Engineer: The target is the flagellar basal body P-ring formation protein FlgA from Parvularcula: MGASASKIVALGIGIGLSCFSGAGAEVVAVRALPKGTVLSADMVETSKHGEATPLLGQQLRRPIYKGKPINLSDTEEPDLVERQSQVLVQFRRGGLLLTISGRALRSGGLGEQIPVLLDSRRQPLSARVVGHGTVEVGR

The starting nanobody, numbered sequentially along its chain, is: EVQLVESGGGQVETGGSLRLSCQASGSLYGGFRPAWFRQRPGKEREFVATIKWFDGKTTYGSSVKGRFTISRDNAKSTVYLQMNSLKPEDTAVYYCYARPYFEDSWGQGTQVTVSS

Structure prediction before any mutation:
Amino acid sequence: MGASASKIVALGIGIGLSCFSGAGAEVVAVRALPKGTVLSADMVETSKHGEATPLLGQQLRRPIYKGKPINLSDTEEPDLVERQSQVLVQFRRGGLLLTISGRALRSGGLGEQIPVLLDSRRQPLSARVVGHGTVEVGR
Amino acid sequence: EVQLVESGGGQVETGGSLRLSCQASGSLYGGFRPAWFRQRPGKEREFVATIKWFDGKTTYGSSVKGRFTISRDNAKSTVYLQMNSLKPEDTAVYYCYARPYFEDSWGQGTQVTVSS
Repeated sequence: MGASASKIVALGIGIGLSCFSGAGAEVVAVRALPKGTVLSADMVETSKHGEATPLLGQQLRRPIYKGKPINLSDTEEPDLVERQSQVLVQFRRGGLLLTISGRALRSGGLGEQIPVLLDSRRQPLSARVVGHGTVEVGR
Repeated sequence: EVQLVESGGGQVETGGSLRLSCQASGSLYGGFRPAWFRQRPGKEREFVATIKWFDGKTTYGSSVKGRFTISRDNAKSTVYLQMNSLKPEDTAVYYCYARPYFEDSWGQGTQVTVSS
């Protein structure tokens, strides 16, 4: 009796090291979540309140099916510019900064080059995402 | 909440080098893309560099490409900016940036001064 209980307890202790992983706790999708989904609390189920916190607000790098675990490695920082959204387009020439409204033709995260369309032009310009709803055209 | 603390700023002569550090408190796991921005005297804040947390892909502003290198140490939750071939026009307050949990997080900034 004691020897059997000790072995079982020792196995429990070993599992404790597994529970110390840096990934989010047992956080699972409550439904199918496509690539690009920005995670919110209603999309996930956890055993403890707060276990999903590191994942909330992150964007999925791949689809996650209902009931499957979601780890931090399945996520990335969300895009700062959404496809078809209005953006501020900044032009920097010497010391001059000009800001004009435009529309993003592709979503993008910080530092990414995306095509943007100014209201007065038919051809897109390539611009770099530099902030929320903000892109910069450089030389 | 993530707090960012820059260090490594200072005064250096033209052609010199400096290495900036940004220490994060809190989680930087998952798709976290930290960045450096700078604000030159009398100018708006501008993008300098960013690095993707997991794959290490880097992107630079055109004015610093080839001279500055962004890197990371995930174990220390730290992002670095190696600045080489410094010019007087690189004089600025340099800010560390990240956007965890739908909230922009900015450091307080570190001054870099490049003398002629």

Analyst: All structures and binding effects here are computed, and would need experiments to confirm them.

Engineer: Is aspartate in place of the binder's Pro100 affinity-enhancing, affinity-reducing or affinity-neutral?

Analyst: Affinity-reducing, by prediction. Pro100, in CDR3, only grazes target Gln58, and the mutant has no reliable pose. Proline may help shape the loop, or the added charge may be unwelcome. The starting design remains the template, the best so far, on which each mutant is built.

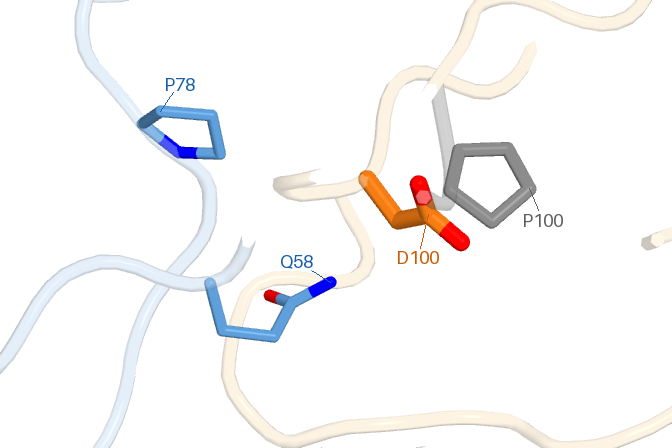
Aspartate (orange) in place of Pro100 (gray), overlaid on the earlier pose, with target Gln58 and Pro78 (blue). Dashes in these pictures mark polar contacts in a single prediction; the text counts only contacts that most of the models share.

Engineer: Evaluate tyrosine in place of Ala35: better binder, worse or equivalent?

Analyst: A worse predicted binder. Ala35, in CDR1, lightly touches target Leu110, and the mutant cannot be placed confidently. There is probably too little room for a ring.

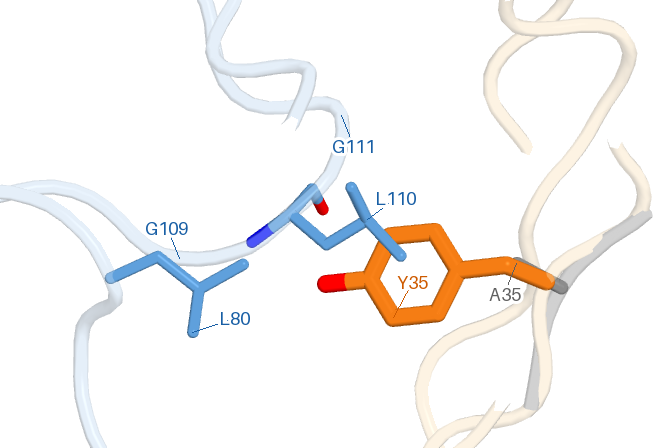
Tyrosine in place of Ala35, overlaid on the earlier pose, near target Leu80 and Leu110.

Engineer: How does the mutant with aspartate in place of Phe102 fare against the template?

Analyst: About equally in the predictions, so the template stays. Phe102, in CDR3, rests against target Val38 and Gly57, while aspartate just brushes that valine. The ring appears dispensable.

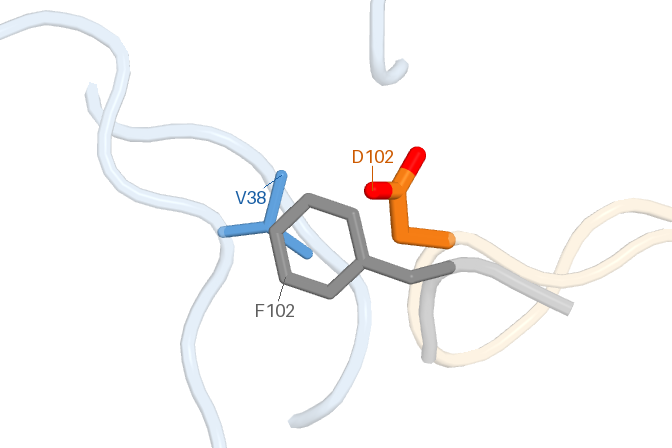
Aspartate in place of Phe102 near target Val38, with the old binder overlaid on the new pose.

Engineer: Is complex formation favoured or disfavoured by asparagine in place of Phe32?

Analyst: Favoured, as modelled, and this becomes the template. Either CDR1 residue scarcely reaches target Glu77, so the benefit may be indirect. Binder Arg33 gains packing against target Glu112, and binder Glu46 gains a salt bridge to target Arg92, although binder Arg40 also brings a like charge near that arginine.

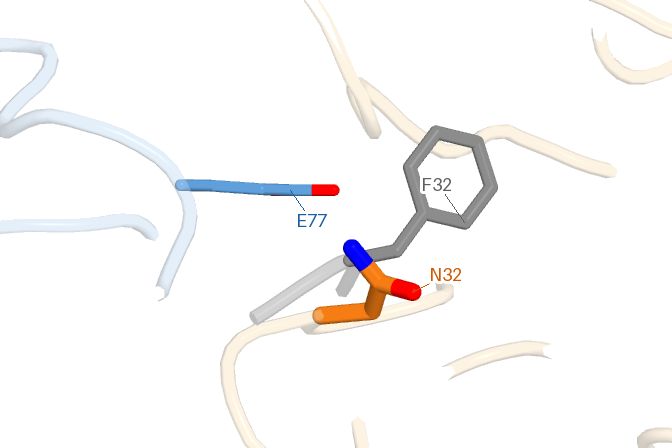
Asparagine in place of Phe32, beside target Glu77.

Engineer: Would ordering serine in place of Phe54 with phenylalanine in place of Thr59 give me a better binder?

Analyst: Yes, a better one is expected, and both CDR2 mutations carry forward. Phe54 has no stable contact in the template, and serine only skims target Arg61. Thr59 lies against target Gly111 and Arg128, whereas phenylalanine covers target Gly111 and Glu112. A flat ring may suit the exposed backbone at glycine, but neither mutation is tested alone.

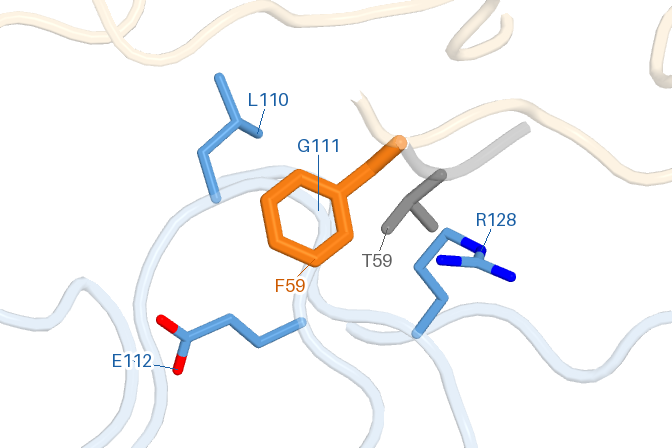
Phenylalanine in place of Thr59, with target Gly111, Glu112 and Arg128.

Engineer: Categorise aspartate in place of Gly31: does it enhance affinity, reduce it or neither?

Analyst: It is computed to be affinity-neutral, so glycine stays. Gly31, in CDR1, makes a backbone-to-backbone hydrogen bond with target Glu77. Aspartate instead forms a salt bridge with target Arg61 while pressing against negatively charged target Glu76. The gains and costs plausibly cancel.

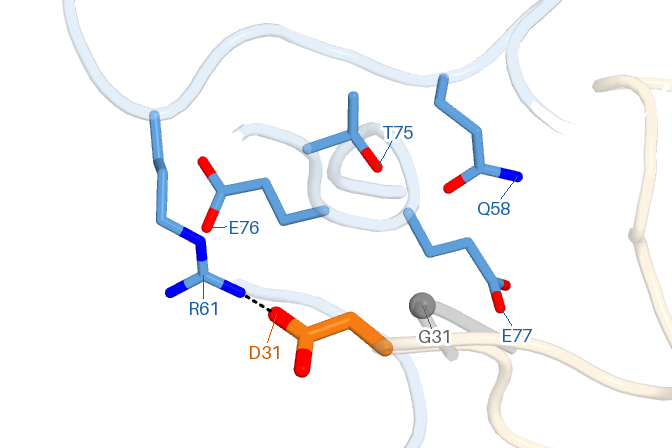
Aspartate in place of Gly31, with target Arg61, Glu76 and Glu77.

Engineer: Does valine in place of Asp104 make a better, worse or equivalent binder?

Analyst: Equivalent, by prediction, and it is not kept. This CDR3 position loses its hydrogen bond to target His132. The pose shifts and binder Arg99 gains contact with target Pro78, which may compensate.

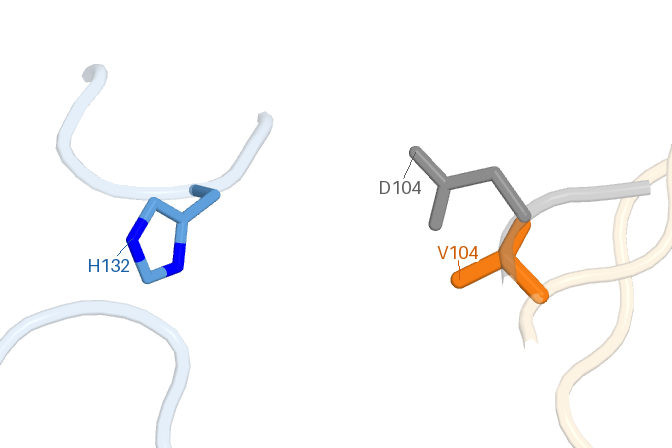
Valine in place of Asp104, near target His132.

Engineer: Briefly, how does isoleucine in place of both Gly31 and Arg33 fare?

Analyst: It is predicted to fare far worse. In the template's CDR1, Arg33 forms salt bridges with target Glu76 and Glu112 and hydrogen-bonds to the backbone of target Leu110. Both original residues also bond through their backbones to target Glu77. The mutant has no dependable pose. Isoleucine probably suits this acidic patch poorly, though the two mutations cannot be separated.

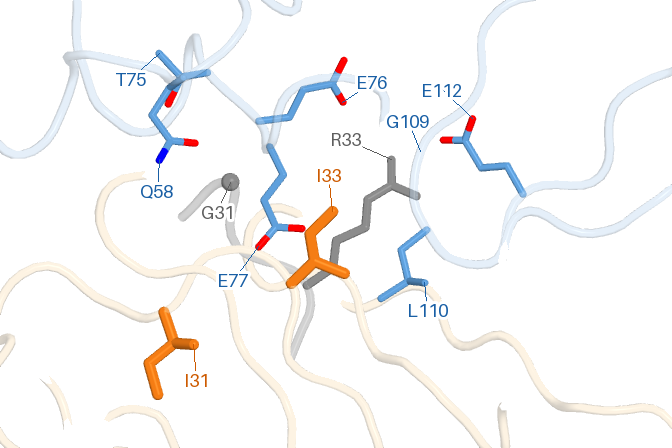
Isoleucine in place of Gly31 and Arg33, overlaid on the earlier pose, with target Glu76, Glu77 and Glu112.

Engineer: Does asparagine in place of Arg33, with arginine in place of Phe102, favour or disfavour the complex?

Analyst: The modelled complex is strongly disfavoured. The mutations remove Arg33's charge and the ring that Phe102 sets against target Leu56 and Gly57, and no trustworthy pose emerges. Short, neutral asparagine cannot reproduce the salt bridges, but either change could be responsible.

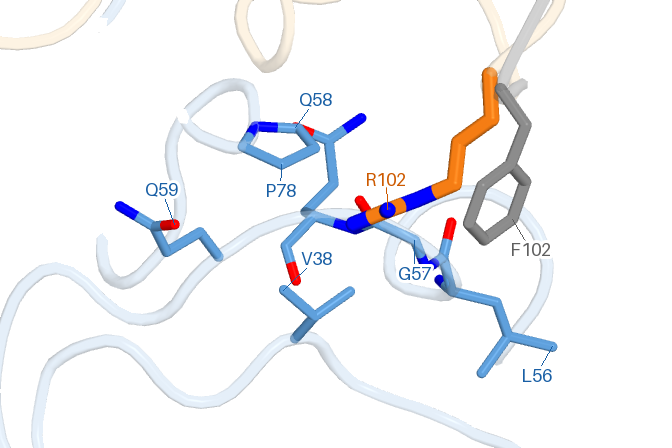
Arginine in place of Phe102, overlaid on the earlier pose, near target Leu56, Gly57 and Pro78.

Engineer: Would I get a better binder by ordering leucine in place of Thr50 with threonine in place of Asp55?

Analyst: No, a far worse one is expected. In CDR2, either residue at position 50 meets target Leu110, and neither at 55 holds a contact. Some packing appears elsewhere, but framework residues Lys43, Glu44 and Phe47 lose contacts with target Gly95, Leu97 and Arg128, respectively. Bulkier leucine might displace the framework, though the local contacts do not explain so large a drop.

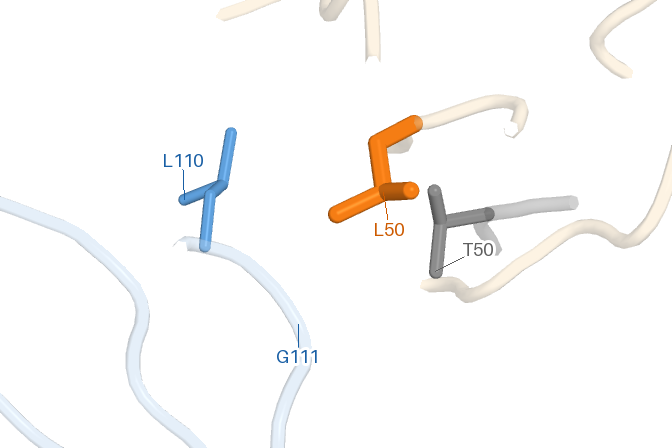
Leucine in place of Thr50, with target Leu110 and Gly111.

Engineer: Classify isoleucine in place of Lys52 with glycine in place of Arg99: affinity-enhancing, reducing or neutral?

Analyst: Strongly affinity-reducing, as computed. Lys52, in CDR2, hardly touches target Glu76, while Arg99, in CDR3, lies against target Leu80 and His132. The mutant's placement is uncertain. Lost packing, a looser loop or two fewer positive charges near an acidic patch could each contribute.

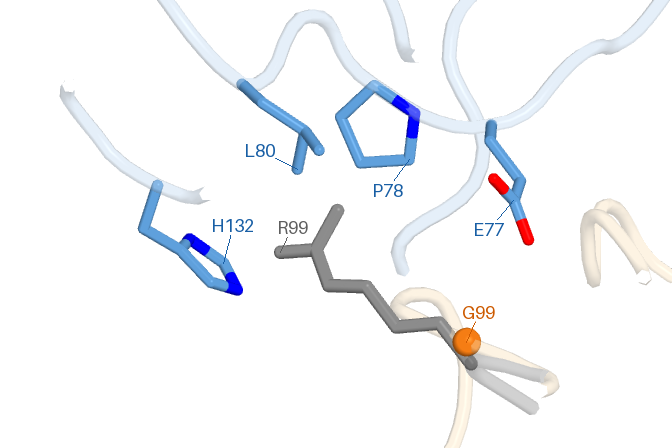
Glycine in place of Arg99, overlaid on the earlier pose, with target Leu80 and His132.

Engineer: Evaluate valine in place of Tyr29 with arginine in place of Lys52: better, worse or equivalent?

Analyst: An equivalent predicted binder, so the template is unchanged. Tyr29, in CDR1, leans on target Leu72, while valine makes glancing contacts with target Pro54, Gln58 and Leu72. Binder Arg52 keeps the positive charge and grazes target Glu112. Both positions seem to tolerate some change.

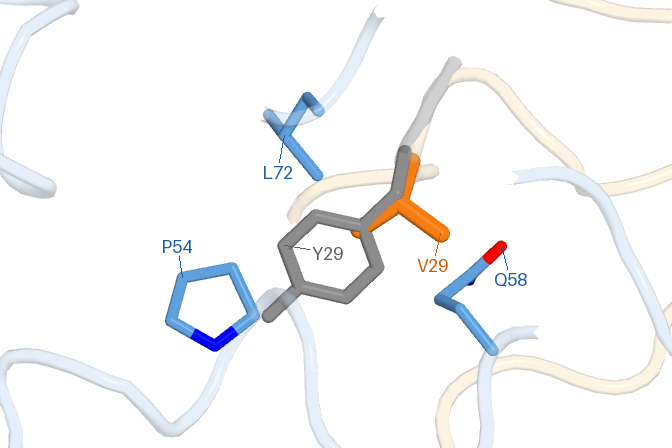
Valine in place of Tyr29, with target Pro54, Gln58 and Leu72.

Engineer: How does threonine in place of Gly30, with arginine in place of Phe102, compare with the template?

Analyst: It fares better in the predictions and becomes the template. Gly30, in CDR1, only brushes target Thr75, whereas threonine settles against target Leu72 and Ser73. Binder Arg102 keeps the contact with target Gly57 and trades target Leu56 for Pro78. Neither mutation earns sole credit, but arginine's acceptance here suggests that losing binder Arg33 drove the earlier drop with Asn33 and Arg102.

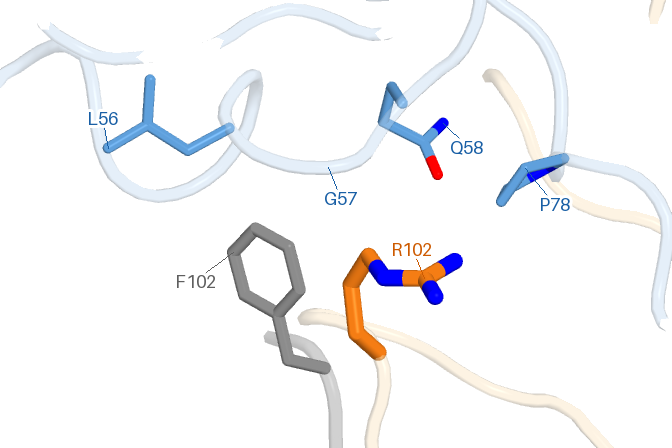
Arginine in place of Phe102, with target Leu56, Gly57 and Pro78.

Engineer: Is complex formation favoured or disfavoured by tyrosine in place of Arg33?

Analyst: Heavily disfavoured, by prediction. Binder Arg33 lies along target Gly109 and Leu110, hydrogen-bonds to the latter's backbone and pairs with target Glu112. Tyrosine yields no convincing pose. This mutation isolates the position, and a need for arginine's charge and reach would fit all three replacements.

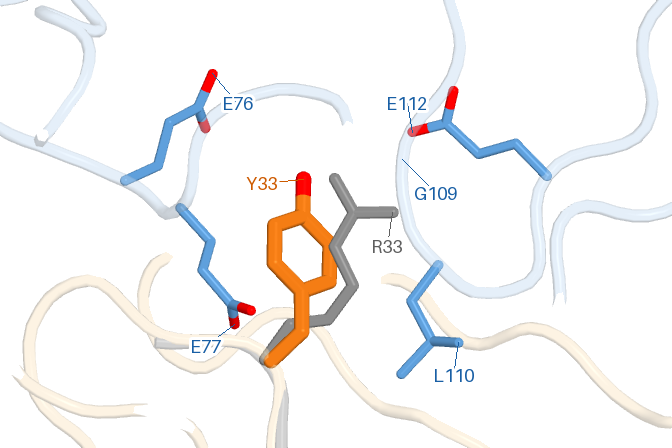
Tyrosine in place of Arg33, overlaid on the earlier pose, with target Gly109, Leu110 and Glu112.

Engineer: Would ordering serine in place of Trp53 give me a better binder than I have now?

Analyst: No, a worse one is predicted. Neither residue at this CDR2 position contacts the target consistently. Yet binder Thr30 loses target Leu72 and Ser73, and binder Gly31 loses a hydrogen bond to target Gln58, although binder Tyr29 picks up that leucine. Tryptophan may brace CDR1 from within the nanobody.

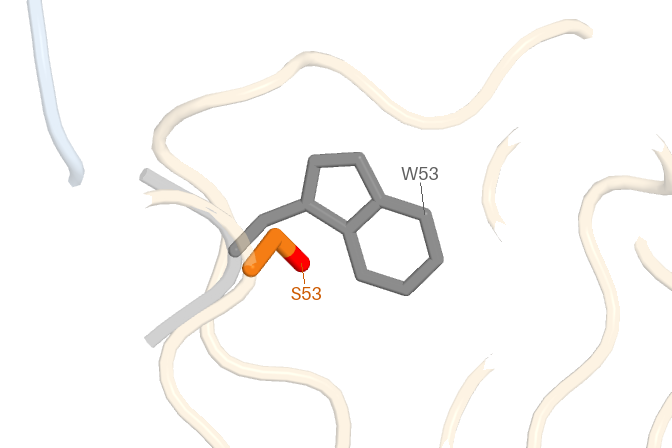
Serine in place of Trp53, with no target residue near enough to draw.

Engineer: Which design is best overall?

Analyst: The one carrying Thr30, Asn32, Ser54, Phe59 and Arg102, which has a confidently modelled interface and is predicted to bind far better than the start: EVQLVESGGGQVETGGSLRLSCQASGSLYTGNRPAWFRQRPGKEREFVATIKWSDGKTFYGSSVKGRFTISRDNAKSTVYLQMNSLKPEDTAVYYCYARPYREDSWGQGTQVTVSS

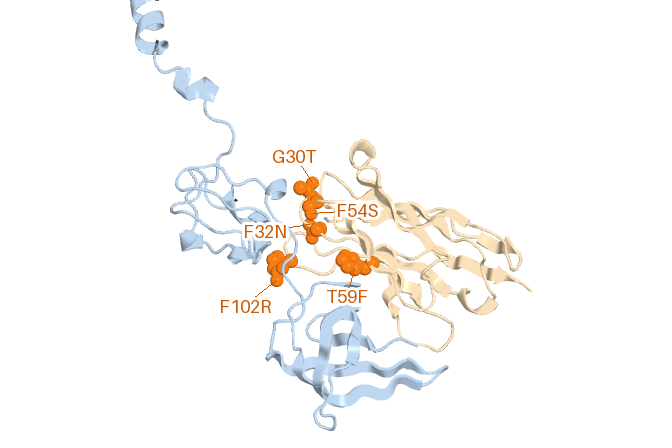
The whole final complex, with the target pale blue, the binder pale orange and side chains that differ from the start as orange spheres.

Engineer: What does this target want from a binder?

Analyst: The predictions favour arginine at binder position 33, reaching target Glu112 and the Leu110 backbone. Binder Lys52 and Arg99 add positive charge opposite target Glu76 and Glu77. Target Leu110 is surrounded by binder Phe47, Thr50 and Tyr97, with aromatic Phe59 nearby. Binder Thr30 and Arg102 extend the packing, though they, like Phe59, are tested only in pairs.

The predictions also favour keeping binder Trp53 and Pro100, probably for loop shape. They argue against replacing Arg33, putting a large ring at position 35 or stripping the charges from 52 and 99 together, and, less certainly, against enlarging Thr50.